The target is a Tc1-like transposase DDE domain-containing protein from Cytophagales: MQDEKEYEQKRTTLFTLLFLAQAGYIDLCFGDESGFSLMPTVPYGWIKKGKQACLLAQRSARVNVFGLLSTTNQLTAYQKQESLTADFIIECLEDFCPTISQMTVIVLDNAPLHTSTTFRAKQAEWESKGLYLFFLPKYSPHLNRIEQLWKQIKHHWLKAADYLSLTHLKQALERIITGFGTSFTLDFKQLDLSLFPILNFD

The starting design is a 72-residue minibinder: MDLPFKNMDAITAESYERAMGELSYLLALQGATLAADPGDDDVQRVLRLLRALVRTVRRGNAERRRIERARR

Structure prediction before any mutation:
Amino acid sequence: MQDEKEYEQKRTTLFTLLFLAQAGYIDLCFGDESGFSLMPTVPYGWIKKGKQACLLAQRSARVNVFGLLSTTNQLTAYQKQESLTADFIIECLEDFCPTISQMTVIVLDNAPLHTSTTFRAKQAEWESKGLYLFFLPKYSPHLNRIEQLWKQIKHHWLKAADYLSLTHLKQALERIITGFGTSFTLDFKQLDLSLFPILNFD
Amino acid sequence: MDLPFKNMDAITAESYERAMGELSYLLALQGATLAADPGDDDVQRVLRLLRALVRTVRRGNAERRRIERARR
């Protein structure tokens, strides 16, 4: 069983981070990886044998994204066709780190990319530059706000025409990512901070 | 590294006292959590963050006071 005590401790710590962000002491970002493929949101029909093989090859093509979504709805994203590696995520954070304007916390899940020895060895260096990591409890995607963004992109903002080719998909993702916060907006469920009664904010 | 704190340019005597009160409370809360599990890397990391925030707020207040003394 998942350690219930560990879950509640990490959940309480996440609420502390959310308070720090709301009070303006830190920036807080939710980080996560997602794959976008030519998948069954494209209507199916009977097709010729050779065309079926071509369609299946298209359906295996994908764009992989590492995203950083702030509590102020700013999105930074890094795209790659190849599989995402720990080295790639390190490169993304090395690119992101100089852009921070105050102490910043990145919330990550426990994916293997984030638990590798190489990835975790960078923590002290990033902390010296003001970038901190926080790792969610195992099996807790409901605590990772960016999961709602992936669902919104996949199920509502990508359209059938965007799945016509990998080129169309990449262009659509770039439009959505670039337009997030203006052309594409999402209201996130507010967390109840009443568990911290000393923290009275207007 | 001496990062700009989002509220550093607006530190007043009042905002300093509020920040120190809030950060001191959170330090105590996380310290109690650490006492229950001393090996918890996440709690230790958040404590390092909170201590760094306290240092940053104190530096901002000291600079505010220096500027105010120089203007008298």
């Amino acid at each position: 069983m998942q350690d219930e005590k560990e879950y509640e401790q990490k959940r309480t710590t996440l609420f502390t981070l959310l308070f720090l962000a709301q009070a303006g002491y830190i920036d807080l970002c939710f980080g996560d990886e997602s794959g976008f493929s030519l998948m069954p949101t494209v209507p199916y029909g009977w097709i010729k044998k050779g065309k079926q093989a071509c369609l299946l090859a298209q359906r295996s093509a994908r764009v992989n994204v590492f995203g950083l979504l702030s509590t102020t709805n700013q999105l930074t994203a890094y795209q790659k066709q190849e599989s995402l590696t720990a080295d790639f995520i390190i490169e993304c954070l090395e690119d992101f780190c100089p852009t921070i304007s105050q102490m910043t916390v990145i919330v990550l899940d426990n994916a293997p990319l984030h638990t590798s020895t190489t990835f975790r060895a960078k923590q002290a260096e990033w902390e010296s530059k003001g970038l901190y990591l926080f790792f969610l409890p195992k099996y807790s995607p409901h605590l990772n706000r960016i999961e709602q963004l992936w669902k919104q992109i996949k199920h509502h903002w990508l359209k059938a025409a965007d799945y016509l080719s990998l080129t169309h998909l990449k262009q659509a993702l770039e439009r959505i990512i670039t337009g997030f916060g203006t052309s594409f907006t999402l209201d996130f469920k507010q967390l109840d901070l009443s568990l911290f009664p000393i923290l009275n904010f207007d | 590294m001496d990062l700009p704190f989002k509220n550093m340019d607006a530190i007043t005597a009042e905002s300093y006292e509020r920040a120190m009160g809030e950060l001191s409370y959170l330090l105590a809360l996380q310290g109690a959590t650490l006492a229950a599990d001393p090996g918890d890397d996440d709690v230790q990391r958040v404590l390092r963050l909170l201590r760094a925030l306290v240092r940053t707020v104190r530096r901002g207040n000291a600079e505010r006071r220096r500027i105010e003394r120089a203007r008298r």

The site combines hydrophobic target residues, including F19, L20, Y25, I26, M103 and Y132, with charged ones such as K10, D27 and E127. The binder meets it with an N-terminal loop and two helices. Every structure and outcome here comes from computation, and none from measurement. Each design is built from, and compared with, the best so far, called the reference.

Binder D42, in helix 2, forms a salt bridge with target K10 and rests against F134. What does the mutation D42->V do?

Result: The design ranks lower. Valine touches both target residues but cannot pair with the lysine's charge, which probably explains the cost. Binder R45 also loses contact with target F135.

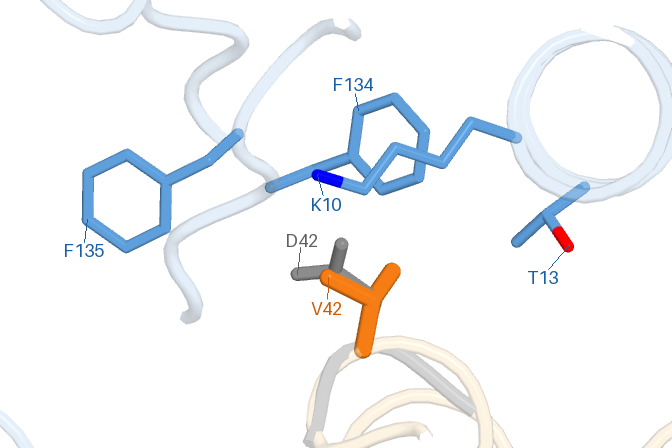
D42->V, with the old side chain gray, the new one orange, and target K10, T13, F134 and F135 blue. Here and below, any dashes link polar atoms that lie close in one sampled model; a bond that most other predictions lack is treated as absent in the text.

Further along helix 2, L49 lies against target I26, M103 and Y132. How does L49->N fare?

Result: It ranks far lower, and no reliable pose emerges. A polar amide likely suits this hydrophobic patch poorly.

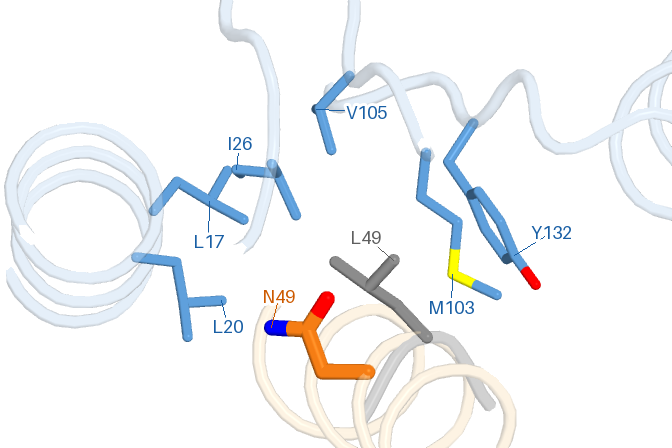
L49->N overlaid on the reference pose, near target I26, M103, V105 and Y132.

Binder M1 only grazes target S128 and K129. What follows from M1->D?

Result: The ranking is essentially unchanged. Aspartate just brushes S128, so this end of the binder seems to contribute little.

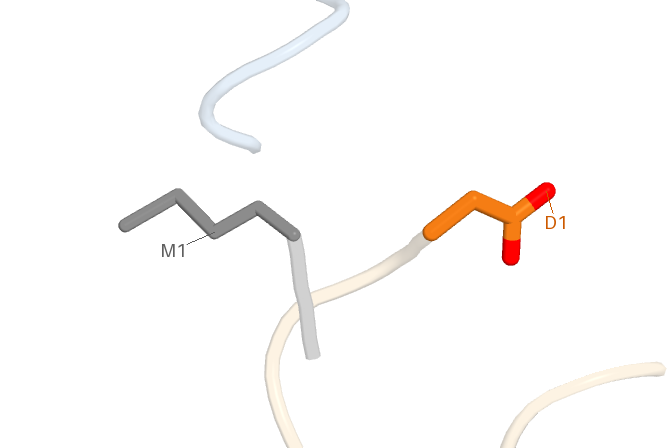
M1->D, with no target residue near enough to draw.

In helix 2, L53 sits among target L20, Y25, I26 and M103. What about L53->F?

Result: The mutation is computed to be strongly unfavorable, leaving the binder's placement uncertain. Phenylalanine is still hydrophobic, so its bulk or flat shape is the likely problem.

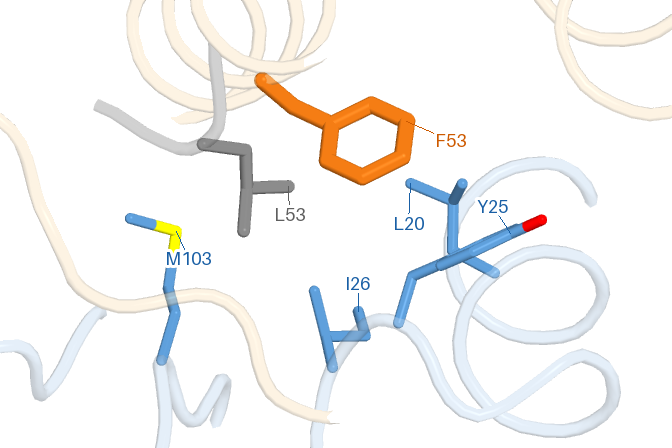
L53->F among target L20, Y25, I26 and M103.

In helix 1, R18 makes only glancing contact with target Y25. Does R18->M matter?

Result: The design ranks about level. Methionine also scarcely reaches the tyrosine, suggesting that this pose does not need the charge.

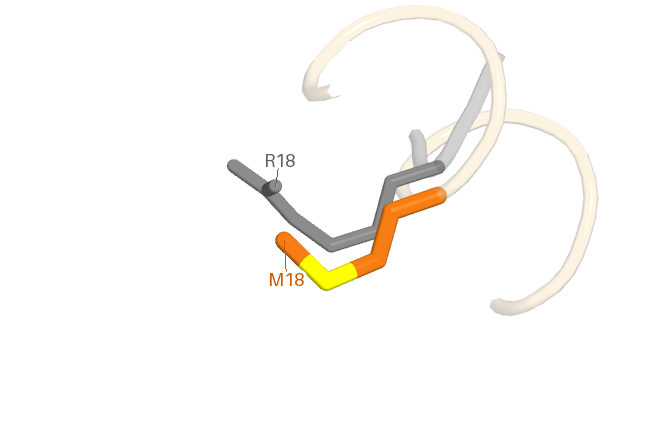
R18->M, with no target residue in drawing range.

Binder D41, in helix 2, has no steady partner on the target. What happens with D41->E?

Result: The modelled interface improves, and this design becomes the reference. Glutamate forms a salt bridge with target R120, plausibly because its extra methylene carries the same charge farther. The gain comes although binder L29 leaves target F196 and binder Q30 loses its hydrogen bond to target T16.

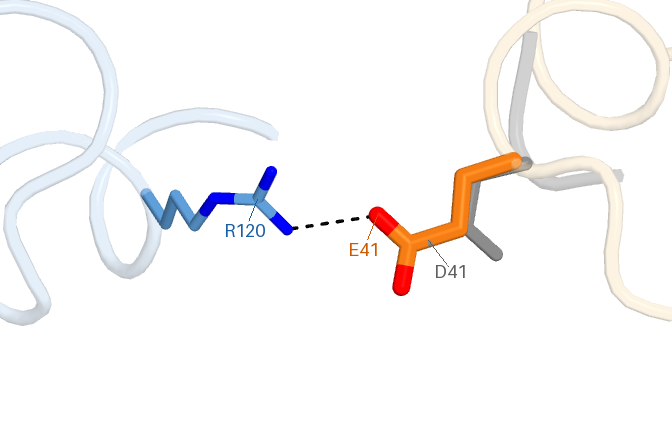
D41->E beside target R120.

The binder's own Y25, in helix 1, touches target I198 and F201 and hydrogen-bonds to the I198 backbone. How does Y25->F compare?

Result: The mutation is computed to be roughly neutral and is not kept. The ring retains both contacts without the hydrogen bond, so the hydroxyl appears dispensable.

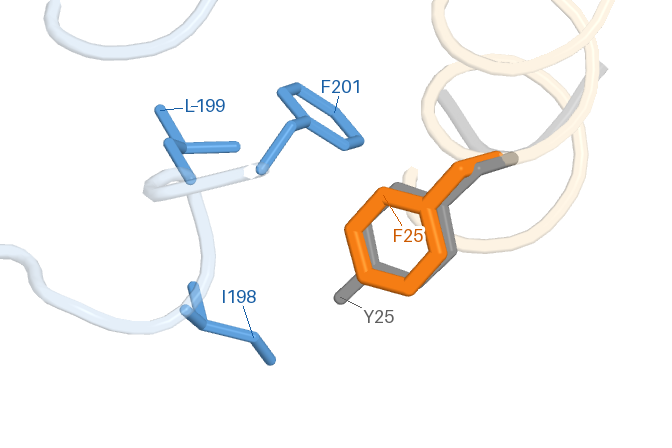
Binder Y25->F near target I198, L199 and F201.

Binder E22, also in helix 1, lies against target F19 and F201 and hydrogen-bonds to target Y25. What does the charge reversal E22->K do?

Result: It is predicted to strengthen binding greatly, and joins E41 in the reference. The pose shifts, with lysine lying along target T16 and F19. Binder I11 now meets target G24 and Y25, and binder S15 hydrogen-bonds to that tyrosine. Meanwhile binder A19, Y25 and L26 part from target Y25, I198 and F19, respectively. Lysine forms no salt bridge, so the benefit may come from this reseating.

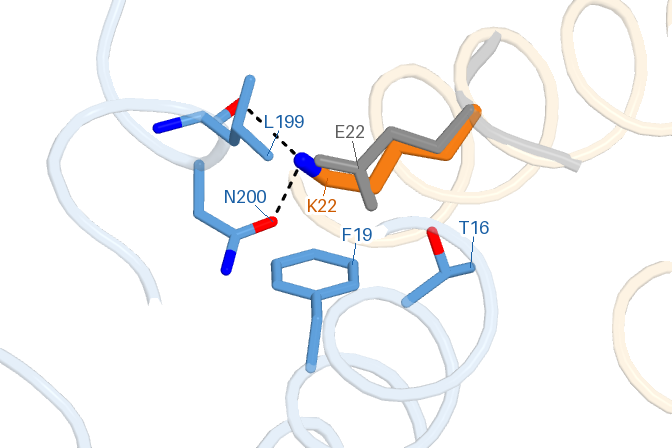
E22->K in the variant's pose, with target T16, F19, L199 and N200.

With binder K22 resting on target T16 and F19, what comes of K22->H?

Result: The modelled interface deteriorates sharply. Like glutamate, histidine touches target F19 and F201 and hydrogen-bonds to target Y25. The pose shifts, restoring some earlier contacts but removing those of binder I11 and S15. Perhaps a residue 22 that engages the tyrosine holds the binder in a less favorable orientation.

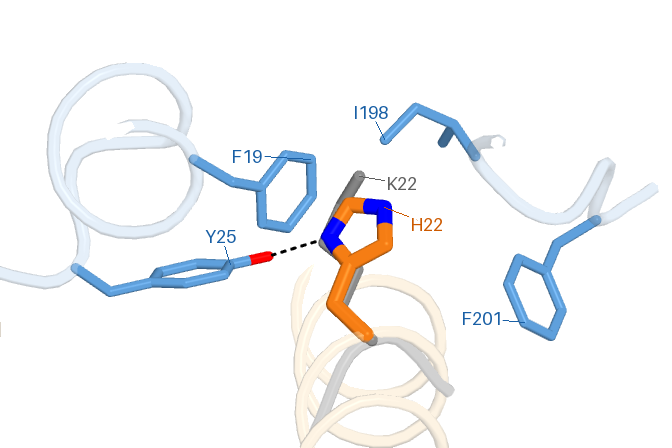
K22->H in the variant's pose, with target F19, Y25, I198 and F201.

In the current reference, binder L53 nestles among target L17, L20, I26 and M103. Where does L53->Y rank?

Result: Far lower, with no dependable pose. As with phenylalanine, the ring is probably too large for the space, and it adds a polar hydroxyl.

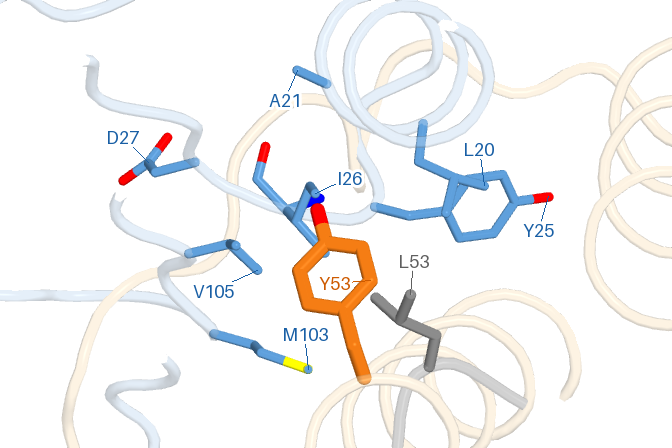
L53->Y overlaid on the reference pose, near target L20, Y25, I26 and M103.

In the binder's loop, I11 leans on target G24 and Y25. What is the effect of I11->W?

Result: The mutation is expected to hurt. Tryptophan keeps only the tyrosine contact, and the pose moves. Despite some new contacts elsewhere, binder S15 and Y16 lose their hydrogen bonds to target Y25, and binder R18 leaves target F19. The bulky indole may disturb the fit around the tyrosine.

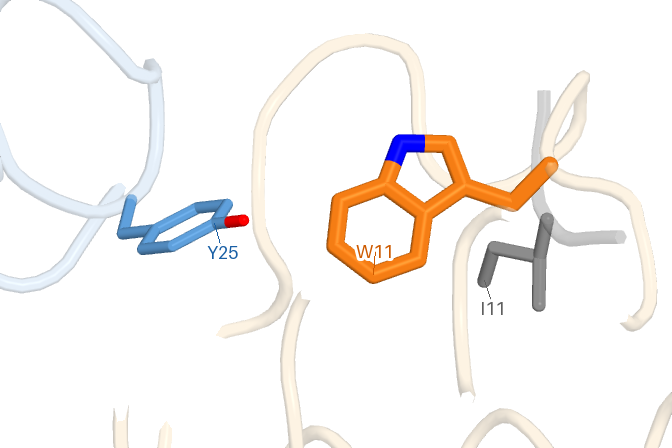
I11->W in the variant's pose, beside target Y25.

Binder P4, in the same loop, skims target S101 and Q102. What does P4->G change?

Result: The ranking hardly moves, and proline stays. Glycine makes the same faint contacts, while binder A52 picks up target M103. Proline's rigidity seems unnecessary here.

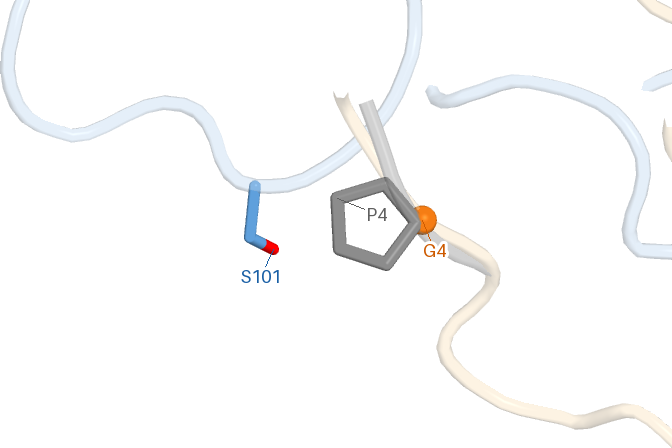
P4->G beside target S101.

Binder R18 now rests on target F19. How does R18->Y turn out?

Result: Predicted binding is about the same, so arginine remains. Tyrosine reaches target F19 and F201, but binder K22 loses target T16 and F19. The gains and losses may cancel.

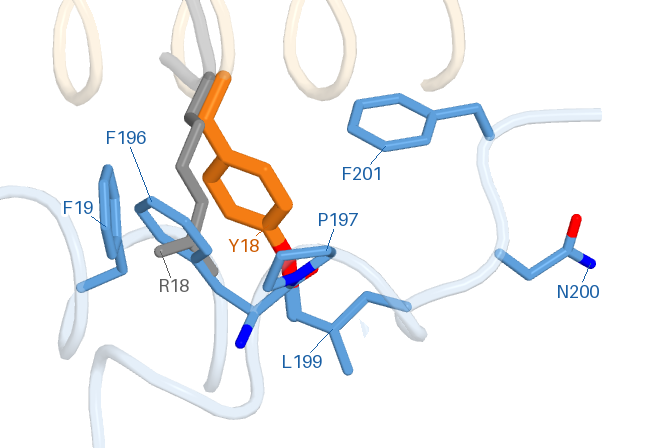
R18->Y with nearby target residues including F19, F196 and F201.

Binder S15, in helix 1, hydrogen-bonds to target Y25. What should we expect of S15->E?

Result: It is predicted to weaken binding substantially. Glutamate finds no steady partner, and binder I11, Y16 and R18 lose their links to target G24, Y25 and F19, respectively. A long, charged side chain probably cannot stand in for serine's short hydroxyl.

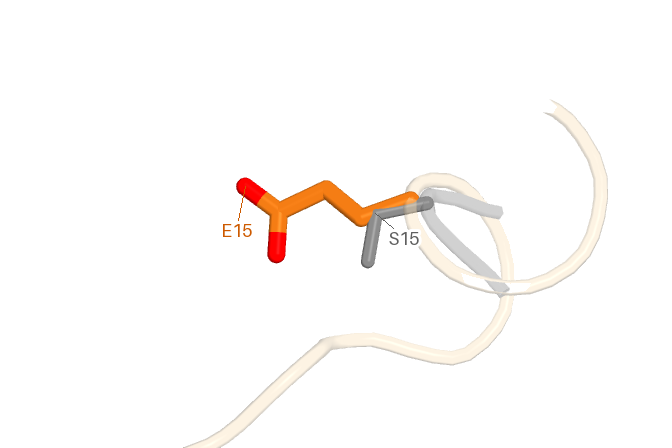
S15->E, with no target residue close enough to show.

Binder A10, in the loop, touches target A23. What happens with A10->K?

Result: The design ranks alongside the reference, which stands. Lysine keeps target A23 and adds G24. The position seems to have room, but the added contact brings no evident benefit.

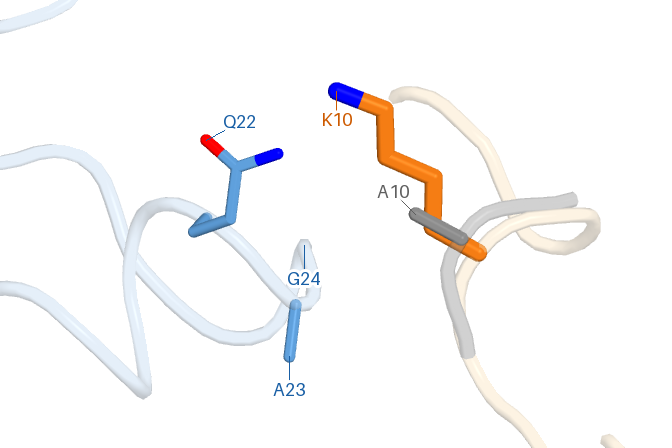
A10->K near target Q22, A23 and G24.

Return to binder L53 and its target neighbors L17, L20, I26 and M103. What does L53->E do?

Result: It is expected to hurt badly, and the binder cannot be placed with confidence. Burying a carboxylate among hydrophobic side chains is likely costly. Together with the aromatic variants, this suggests that both shape and hydrophobicity matter here.

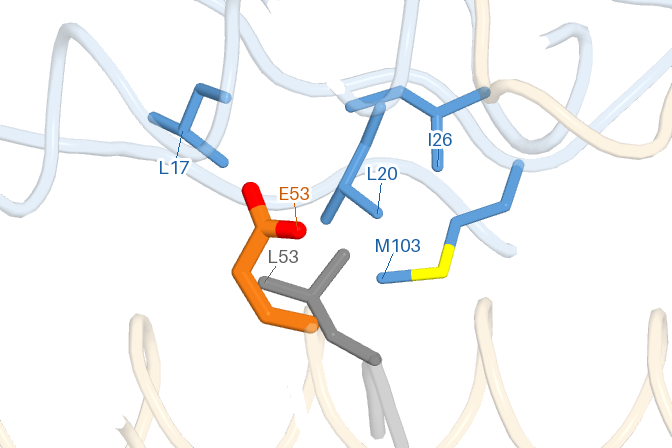
L53->E overlaid on the reference pose, among target L17, L20, I26 and M103.

Binder G21, in helix 1, makes no consistent target contact. How does G21->A fare?

Result: The modelled interface is about as good as before, and the mutation is not carried forward. Alanine generally favors helices more than glycine does, but it too finds no steady partner on the target.

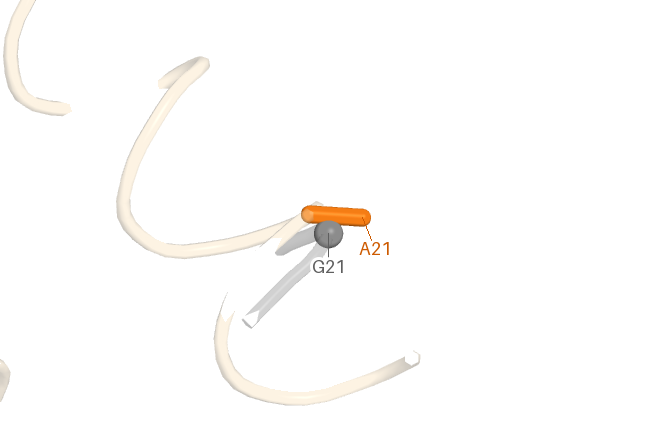
G21->A, with no target residue near enough to include.

The best design overall is D41->E/E22->K, which ranks far higher than the start and has a confidently predicted interface: MDLPFKNMDAITAESYERAMGKLSYLLALQGATLAADPGDEDVQRVLRLLRALVRTVRRGNAERRRIERARR

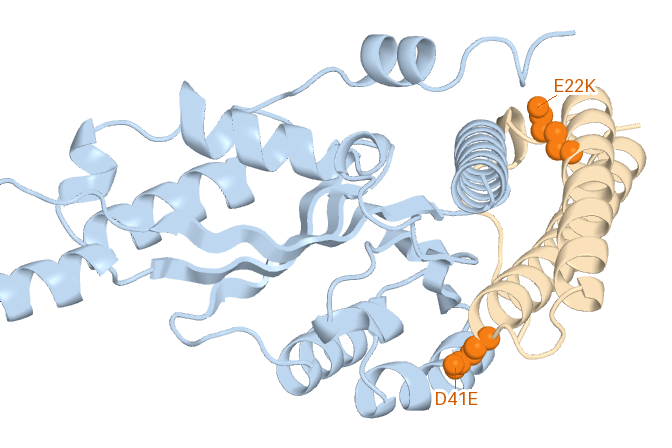
The final complex, with the target pale blue, the binder pale orange, and the side chains from D41->E/E22->K as orange spheres.

So what does this target want from a binder? On helix 2, the predictions favor leucines at 49 and 53, facing the hydrophobic surface around target L20, I26, M103 and Y132. Nearby, they favor aspartate at 42 for target K10 and glutamate at 41 to reach target R120. The salt bridges from binder K6 to target D27 and binder R48 to target E127 persist, though no mutation tests them.

Around target Y25, the predictions favor a moderately sized hydrophobic I11 and a small, hydrogen-bonding S15 on the binder, with lysine at 22 lying toward target T16 and F19. Binder positions 1, 4, 10, 18, 21 and 25 tolerate the mutations tried. The choices predicted to hurt are an aromatic or acidic residue at 53, asparagine at 49, valine at 42, tryptophan at 11, glutamate at 15, and glutamate or histidine at 22.